# Nanobody edits against a bacterial HD/PDEase domain-containing protein

The target is an HD/PDEase domain-containing protein from Bacteria, and the sequence may be one domain of it.

Target: MNDLEALKNLVLAPYIIKATALIAVDRKVGGNQFRHSFSTLGILLDYKFFNDSILLKASLLHDFLEDLPDADVDEIRWIDHESKQVVELVLEVTKRKDETKSQYLERVLNSGSRNALILKCADRISNLTDLHRDTHTEQKISDYLDQTEKYVIPMAQKVNKDMVIELTDLVAKRREISKMMEDDKSGEKGHRNTI

Starting nanobody, numbered sequentially along the chain: QVQLVESGGGLVQPGGSLRLSCAASGFTLSDVVSSWVRQAPGEGFEWVSSINPDGRIQDGDSAKGRFTTSRDDAKNTLYLQMSNLQPEDTGVYYCATIEWFSVRDFRVSWGQGTQVTVSS

The predicted pose of the binder on its target:
């Protein structure tokens, strides 16, 4: 089993340990950012990126610099022989303070490396999977789905057609759920009258 | 039954040395990646070092030049030889392992830790 052999020799512990700082960072959907980092890693494994050690390592730290404002790049730059490449990838998928969310997503789409595109797609799949538990407003959720269609699905189109399918399905399903919640709030008003 | 048991911690003066042990049972250490991690009071976890099944070692910043990681396959035991200890090395030291059963199924194991205190 060549894929399993690659994983058995992959040293993830240093990246897992750095990511434990994210346990204290709560998520609106429940859980924490450390759990999300593992979900992102799991999605990459489901898409069979077993041999891309830079990508797998970066998935564990992709929110590290964004969510921990006191974190220093040097905390993750010197972990191992790959960590400089891991840092470069993490920086590609970290929103900069002077960027709007749209500017950030445009930069990743237009200028991101192949691995940055893949990682952002996996990150978005993780967030969309849990979106039904999100406590944000309906408008913020709708904006998130719009951003996914405008920026993240085009990222997937460049790198992985199965991610295009999954992102498209997740967006469609989440819009159906939002519509059902809207109809429930409306109650018996405005339900159909058909023959 | 999987178990990791750390030992060898204690009180030591600055500049001193300690050797930590992590005895594993229920699985073979040479089949997994094994790591030393530590946690100072009120702080997050810090990775110290790892050793691969093939014996390759990777050291974190805290370990470089001062700590040596090794594994005794006959005793199924992981070691951390620490030298030139300083007060900032104070904390609880854990061994941790990742064991892969398939490309989607793994087990992370963690010991109870051993206290290292560096104080004059």
């Amino acid at each position: 089993m060549n894929d399993l052999e690659a994983l058995k020799n992959l040293v993830l512990a240093p990246y897992i340990i750095k990511a434990t700082a994210l346990i204290a960072v709560d998520r609106k959907v429940g859980g924490n950012q450390f759990r999300h980092s593992f979900s992102t890693l799991g999605i990459l494994l489901d898409y069979k990126f077993f041999n891309d050690s830079i990508l797998l390592k970066a998935s564990l730290l992709h929110d590290f610099l964004e969510d921990l404002p006191d974190a220093d790049v040097d905390e993750i730059r010197w972990i191992d022989h790959e960590s400089k490449q891991v840092v470069e990838l993490v920086l590609e998928v970290t929103k900069r303070k002077d960027e709007t969310k749209s500017q950030y997503l445009e930069r990743v789409l237009n200028s991101g490396s192949r691995n940055a595109l893949i990682l952002k797609c996996a990150d978005r799949i993780s967030n969309l999977t849990d979106l039904h538990r999100d406590t944000h407003t309906e408008q913020k959720i709708s904006d998130y789905l719009d951003q996914t269609e405008k920026y993240v699905i085009p990222m997937a189109q460049k790198v992985n057609k199965d991610m295009v399918i999954e992102l498209t399905d997740l967006v469609a399903k989440r819009r159906e759920i939002s519509k059902m919640m809207e109809d429930d709030k409306s109650g018996e008003k405005g339900h159909r009258n058909t023959i | 039954q999987v178990q990791l048991v750390e030992s060898g911690g204690g009180l030591v003066q600055p500049g001193g040395s300690l050797r930590l042990s992590c005895a594993a049972s229920g699985f073979t250490l040479s089949d997994v990646v094994s790591s030393w991690v530590r946690q100072a009071p009120g702080e997050g976890f810090e990775w110290v070092s790892s050793i691969n099944p093939d014996g390759r070692i990777q050291d974190g910043d805290s370990a470089k030049g001062r700590f040596t990681t090794s594994r005794d396959d006959a005793k199924n035991t992981l070691y951390l030889q620490m030298s030139n200890l300083q007060p900032e090395d104070t904390g609880v030291y854990y061994c941790a392992t990742i064991e892969w059963f398939s490309v989607r199924d793994f087990r992370v194991s963690w010991g109870q830790g051993t206290q290292v205190t560096v104080s004059s």

Every structure and every binding outcome below is computed; nothing here has been measured.

## N52F + Q58F

Both edits sit in CDR2 and swap a polar amide side chain for a flat, greasy phenyl ring. The starting design is the baseline, and the modelling finds no reliable placement for it on the target, so neither N52 nor Q58 has a contact to describe.

The variant underperforms the baseline in silico. F52 and F58 have no trustworthy placement either, so contacts can't explain the drop. The baseline is unchanged.

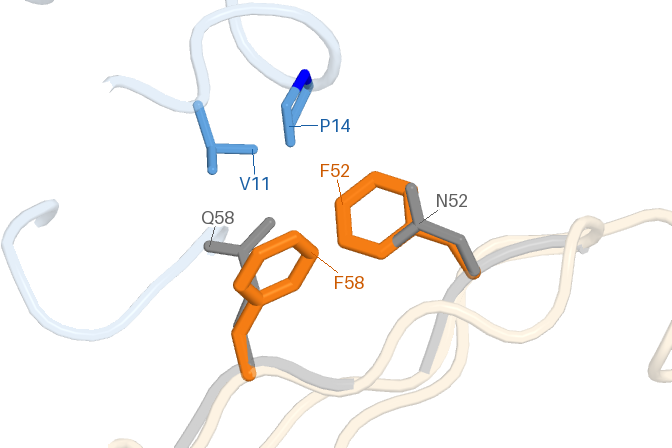
Close-up of N52F and Q58F near the target's V11 and P14, with the old binder laid onto the new pose: old side chains gray, new ones orange, target residues blue. Only one of the repeated predictions is pictured each time, with dashes for its possible hydrogen bonds; only those that persist from model to model count as bonds in the text.

## D54Y + W100A

D54, in CDR2, trades its negative charge for an aromatic ring, while W100, in CDR3, loses its large indole and keeps only a methyl group. Neither old residue has a dependable contact in the baseline.

By the score, this variant is inferior. The new residues have no reliable placement, and the two edits can't be separated. The starting design remains the baseline.

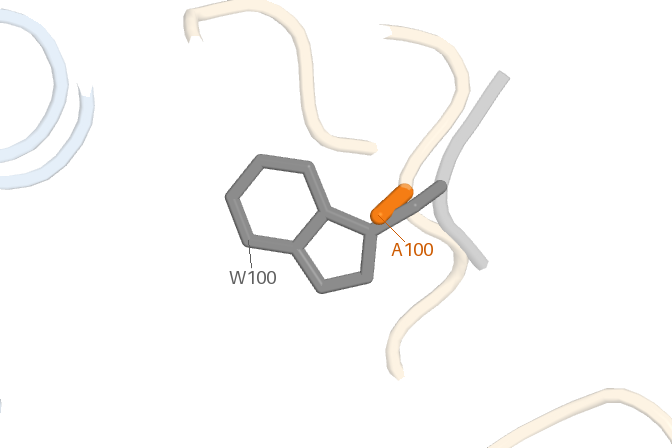
Close-up of W100A, with the old binder laid onto the new pose; no target residue is close enough to be drawn.

## W100K

Here W100 is edited alone, from a broad aromatic to a long, positively charged lysine. Its baseline contacts are still undefined.

The edit is predicted to be damaging, and the baseline stays put. K100 gets no reliable placement. One plausible inference is that this position prefers an aromatic surface to a charge, but no contact confirms it.

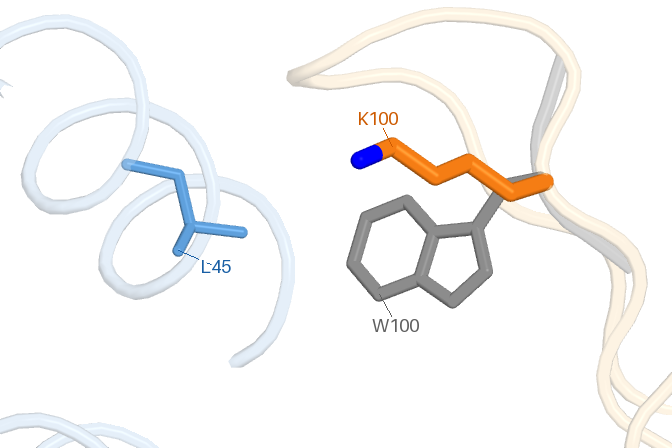
Close-up of W100K near the target's L45, with the old binder laid onto the new pose.

## S50W + N52S

Both edits are in CDR2: S50 grows from a tiny hydroxyl side chain to the largest aromatic, and N52 shrinks to serine. Neither old residue has a defined partner.

This pair is expected to reduce affinity, so it isn't carried forward. With no dependable placement before or after, the contacts give no reason.

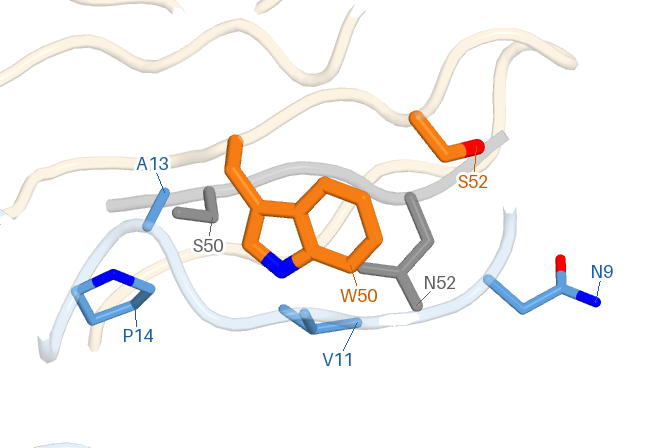
Close-up of S50W and N52S near the target's N9, V11, A13 and P14.

## S35D

S35 lies in CDR1, and the edit replaces its small, neutral side chain with a negatively charged one. It has no defined contact in the baseline.

The variant outperforms the baseline in silico by a wide margin and becomes the new baseline. The complex now has a usable predicted placement, with D35 against the target's A13. Alanine offers no charge to pair with, so that contact alone doesn't explain so large a gain.

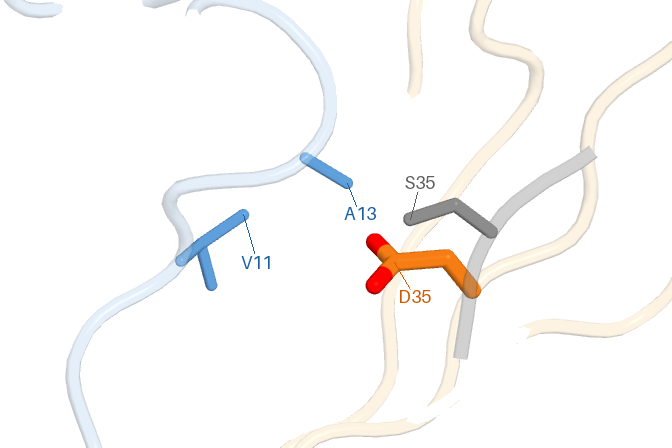
Close-up of S35D near the target's V11 and A13.

## D31A + Q58R

In the new baseline, D31 of CDR1 lightly touches the target's K8, and Q58 of CDR2 hydrogen-bonds to its H81. The edits remove the charge at 31 and put a long, positive arginine at 58.

The pair is predicted to be severely damaging, and the baseline holds. The reliable placement is gone for both residues. Losing a negative charge near K8 and the Q58 hydrogen bond may both contribute, but the shares can't be told apart.

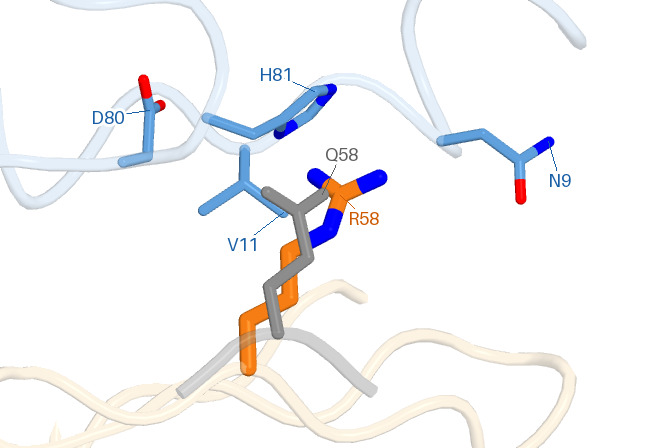
Close-up of Q58R near the target's N9, V11, D80 and H81.

## Q58Y + F101L

Position 58 gets an aromatic ring that keeps a polar hydroxyl, replacing the glutamine that hydrogen-bonds to H81. In CDR3, F101, which only brushes the target's L4, becomes the smaller, non-aromatic leucine.

This variant is superior by the score and becomes the baseline. Y58 now lies against V11, while L101 has no lasting target contact. Elsewhere, W47 reaches A13, N52 reaches N9, and the backbone of D54 hydrogen-bonds to N9. The ring's added hydrophobic surface probably helps, though F101L arrives with it and its share is unknown.

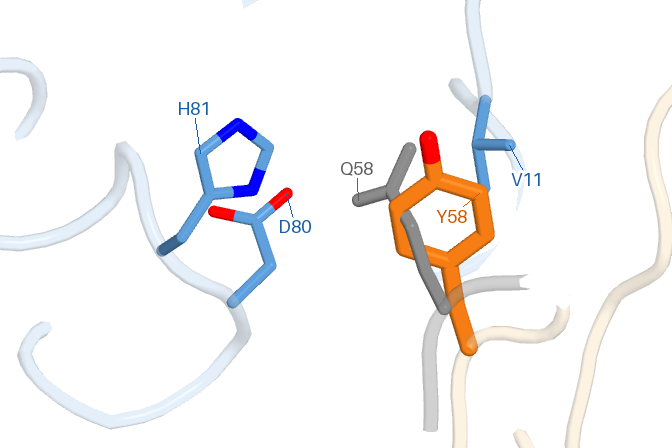
Close-up of Q58Y near the target's V11, D80 and H81.

## S102W + R104I

Both edits make CDR3 greasier. S102 has only a faint contact with the target's L4, and R104 has no steady one. Tryptophan adds great bulk at 102, and isoleucine removes a positive charge at 104.

The variant is far inferior by the score, so both edits are dropped. I104 does gain contact with L45 and F50, but W102 finds nothing steady, and the neighboring V103 loses D3, L4 and L7. The likely reason is that the new bulk displaces V103, costing more than I104 brings.

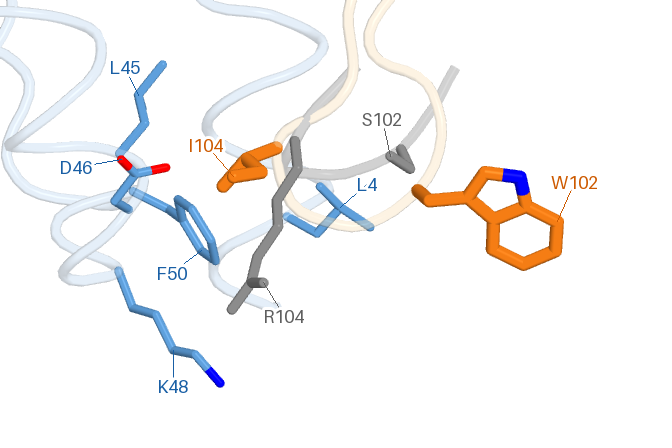
Close-up of S102W and R104I near the target's L4, L45, D46, K48 and F50.

## N52A + P53I

In the baseline, the N52 side chain touches N9 and hydrogen-bonds to its backbone, while P53 sits against K8 and N9. The edits trim 52 to a methyl group and turn the rigid proline into a branched, hydrophobic isoleucine.

The pair is predicted to be advantageous and is carried forward. A52 only grazes V11, and I53 keeps K8 and N9. Y58 gains D80 and a hydrogen bond to H81, whereas S50 loses V11, W100 loses L45, and D54 loses its backbone bond to N9. The new Y58 contacts may outweigh those losses; neither edit is isolated.

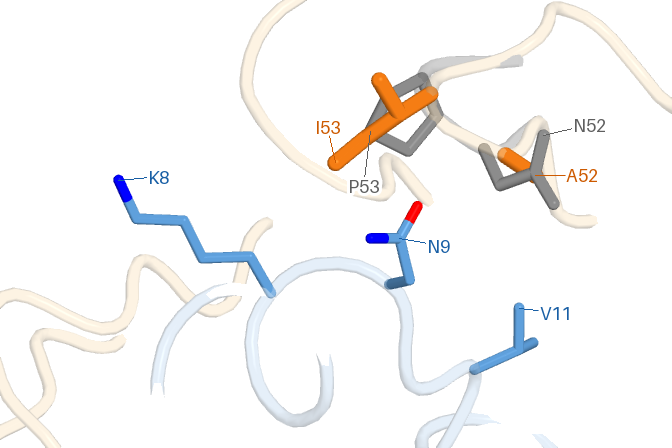
Close-up of N52A and P53I near the target's K8, N9 and V11, with the old binder laid onto the new pose.

## D31S + I53P

This variant restores proline at 53, where I53 touches K8 and N9, and changes D31, now without a steady contact, to a neutral serine.

It underperforms in silico, and the baseline keeps D31 and I53. P53 still covers K8 and N9, and S31 grazes K8. S50 regains V11, A52 reaches N9, and the D54 backbone bond to N9 returns. However, W47 loses I79, and Y58 loses both D80 and H81, which is the likeliest cost.

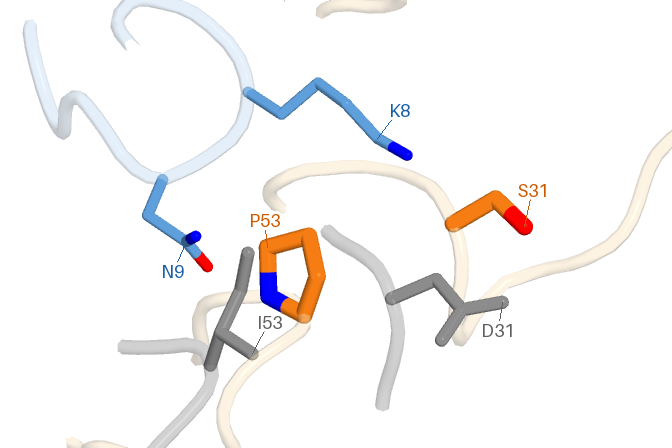
Close-up of D31S and I53P near the target's K8 and N9.

## S50N + A52G

S50 lightly touches V11 and P14, and A52 lightly touches V11. Asparagine is larger and more polar than serine; glycine has no side chain and loosens the backbone.

The pair is expected to reduce affinity greatly, so the baseline stands. Neither new residue has a reliable placement. Added polar bulk beside V11 and P14 is one possible reason, extra flexibility another.

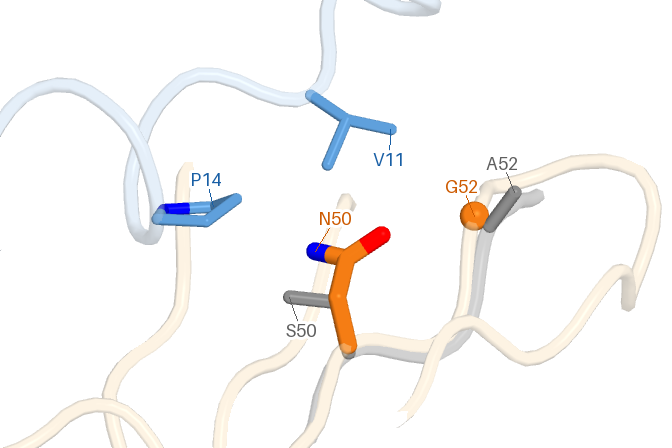
Close-up of S50N and A52G near the target's V11 and P14, with the variant laid onto the earlier design's pose.

## A52L

Tested alone, this edit replaces the small A52, which just grazes V11, with a larger hydrophobic side chain.

The prediction is strongly damaging, and A52 stays. L52 itself makes more contact, with N9 and V11; I98 gains L12 and A13, and W100 gains L45. But V33 loses V11, and W47 loses A13 and I17. The bigger side chain probably shifts the binder away from a better fit.

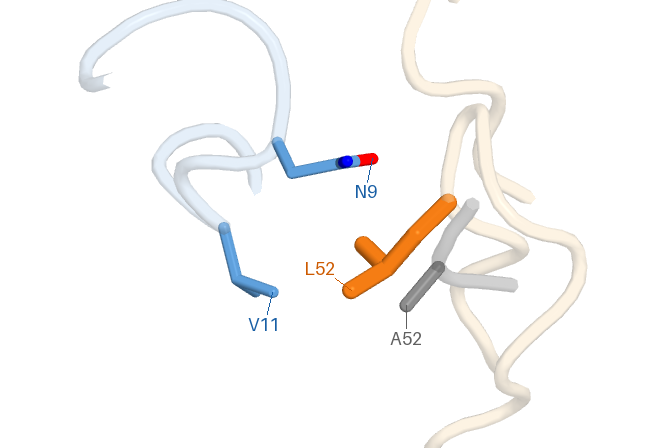
Close-up of A52L near the target's N9 and V11.

## I53S + W100F

I53 covers K8 and N9. W100 lies against L7 and K8, and its side chain hydrogen-bonds to the backbone of L7. Serine is smaller and polar; phenylalanine stays aromatic but can't form that side-chain hydrogen bond.

The variant is inferior by the score and is not adopted. S53 keeps K8 and forms backbone hydrogen bonds with K8 and N9, but F100 retains only L7. D31 gains a salt bridge with K8, S50 gains V11 and A52 gains N9, while W47 loses I79 and Y58 loses D80 and H81. The lost tryptophan and tyrosine hydrogen bonds may explain the drop.

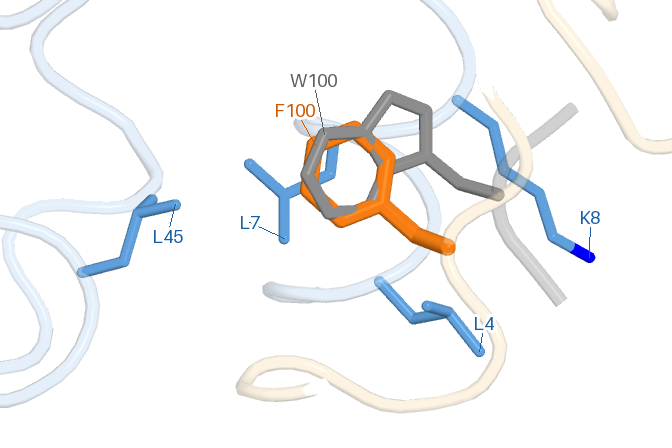
Close-up of W100F near the target's L4, L7, K8 and L45.

## D35K

This single edit reverses the charge at position 35, where D35 sits against A13, and lengthens the side chain.

It is predicted to be highly damaging, so D35 remains. K35 has no reliable placement. A long, positive side chain probably suits this mostly hydrophobic patch poorly.

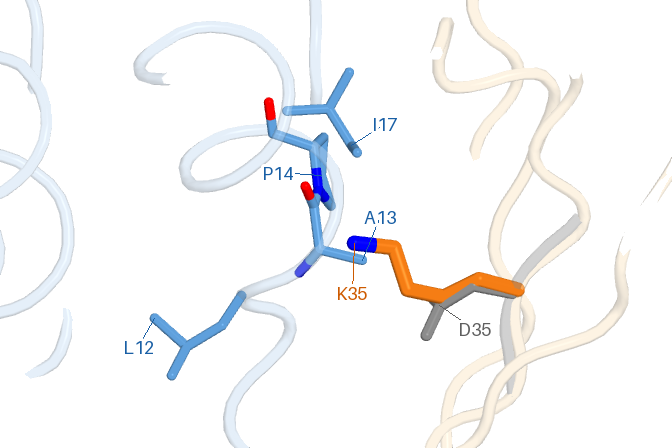
Close-up of D35K near the target's L12, A13, P14 and I17, with the variant laid onto the earlier design's pose.

## I53E + S102I

I53, against K8 and N9, becomes a negatively charged glutamate, and S102, which faintly touches L4, becomes a bulkier hydrophobic.

The variant underperforms by a large margin in silico, leaving the baseline intact. Both residues lose any dependable placement. A glutamate near K8 might look attractive on charge alone, so the contacts don't settle which edit does the harm.

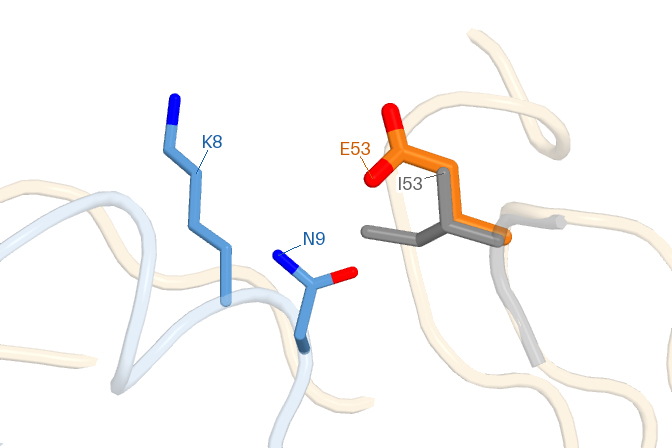
Close-up of I53E near the target's K8 and N9, with the variant laid onto the earlier design's pose.

## S50G + Y58N

S50 lightly touches V11 and P14; Y58 covers V11 and D80 and hydrogen-bonds to H81. Glycine removes one side chain, and asparagine replaces the aromatic ring with a short amide.

This pair is expected to reduce affinity sharply and is rejected. No reliable placement survives. Losing the tyrosine's ring and its reach is the likelier cause, though S50G isn't tested separately.

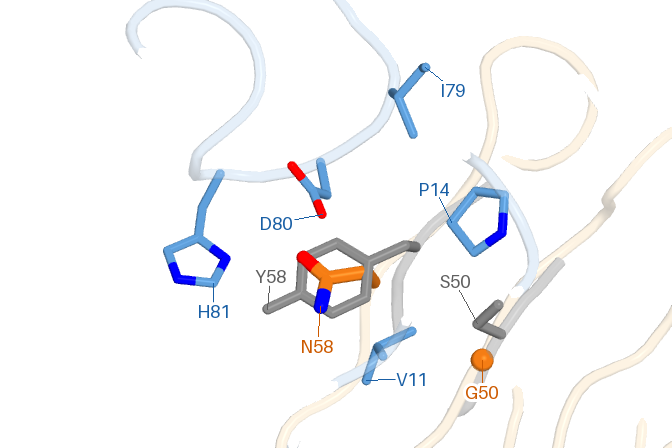
Close-up of S50G and Y58N near the target's V11, P14, I79, D80 and H81.

## The overall best design

The best design is the last baseline, carrying S35D, N52A, P53I, Q58Y and F101L. It is predicted to be far superior to the start, with a confident modelled interface.

Final nanobody: QVQLVESGGGLVQPGGSLRLSCAASGFTLSDVVSDWVRQAPGEGFEWVSSIAIDGRIYDGDSAKGRFTTSRDDAKNTLYLQMSNLQPEDTGVYYCATIEWLSVRDFRVSWGQGTQVTVSS

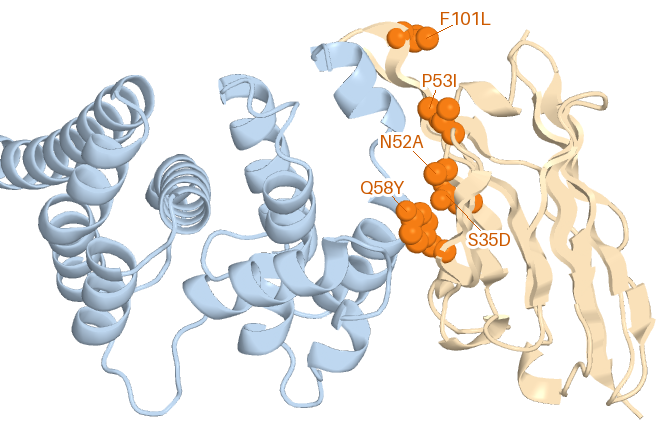
The whole final complex, with the target pale blue, the binder pale orange, and the side chains that differ from the start as orange spheres.

## What this target wants from a binder

The predictions favor a largely hydrophobic binder surface with a few well-placed polar groups. V33, V37, F45 and W47 cover a patch of the target formed by N9, V11, A13, P14, I17 and I79, while V103 covers D3, L4, L7 and F50. None of these five is edited here, so their importance is inferred from contacts alone.

Position 35 has the clearest evidence: aspartate gains greatly over serine and lysine loses greatly, each tested alone. Avoid a positive charge there, even though the A13 contact doesn't fully explain the preference.

At 58, the predictions favor tyrosine, which combines a ring against V11 with polar contact to D80 and H81. Phenylalanine, arginine and asparagine all appear in losing pairs. At 52, keep alanine: leucine alone is too much, and glycine fails alongside another edit. At 53, isoleucine over K8 and N9 is favored, while proline, serine and glutamate lose in company.

At 100, keep tryptophan; lysine alone does worse, and alanine and phenylalanine do worse in pairs. Serine is the safer choice at 50 and 102, where every replacement tried belongs to a losing pair. Aspartate at 31, near K8, is also worth keeping, with the same doubt.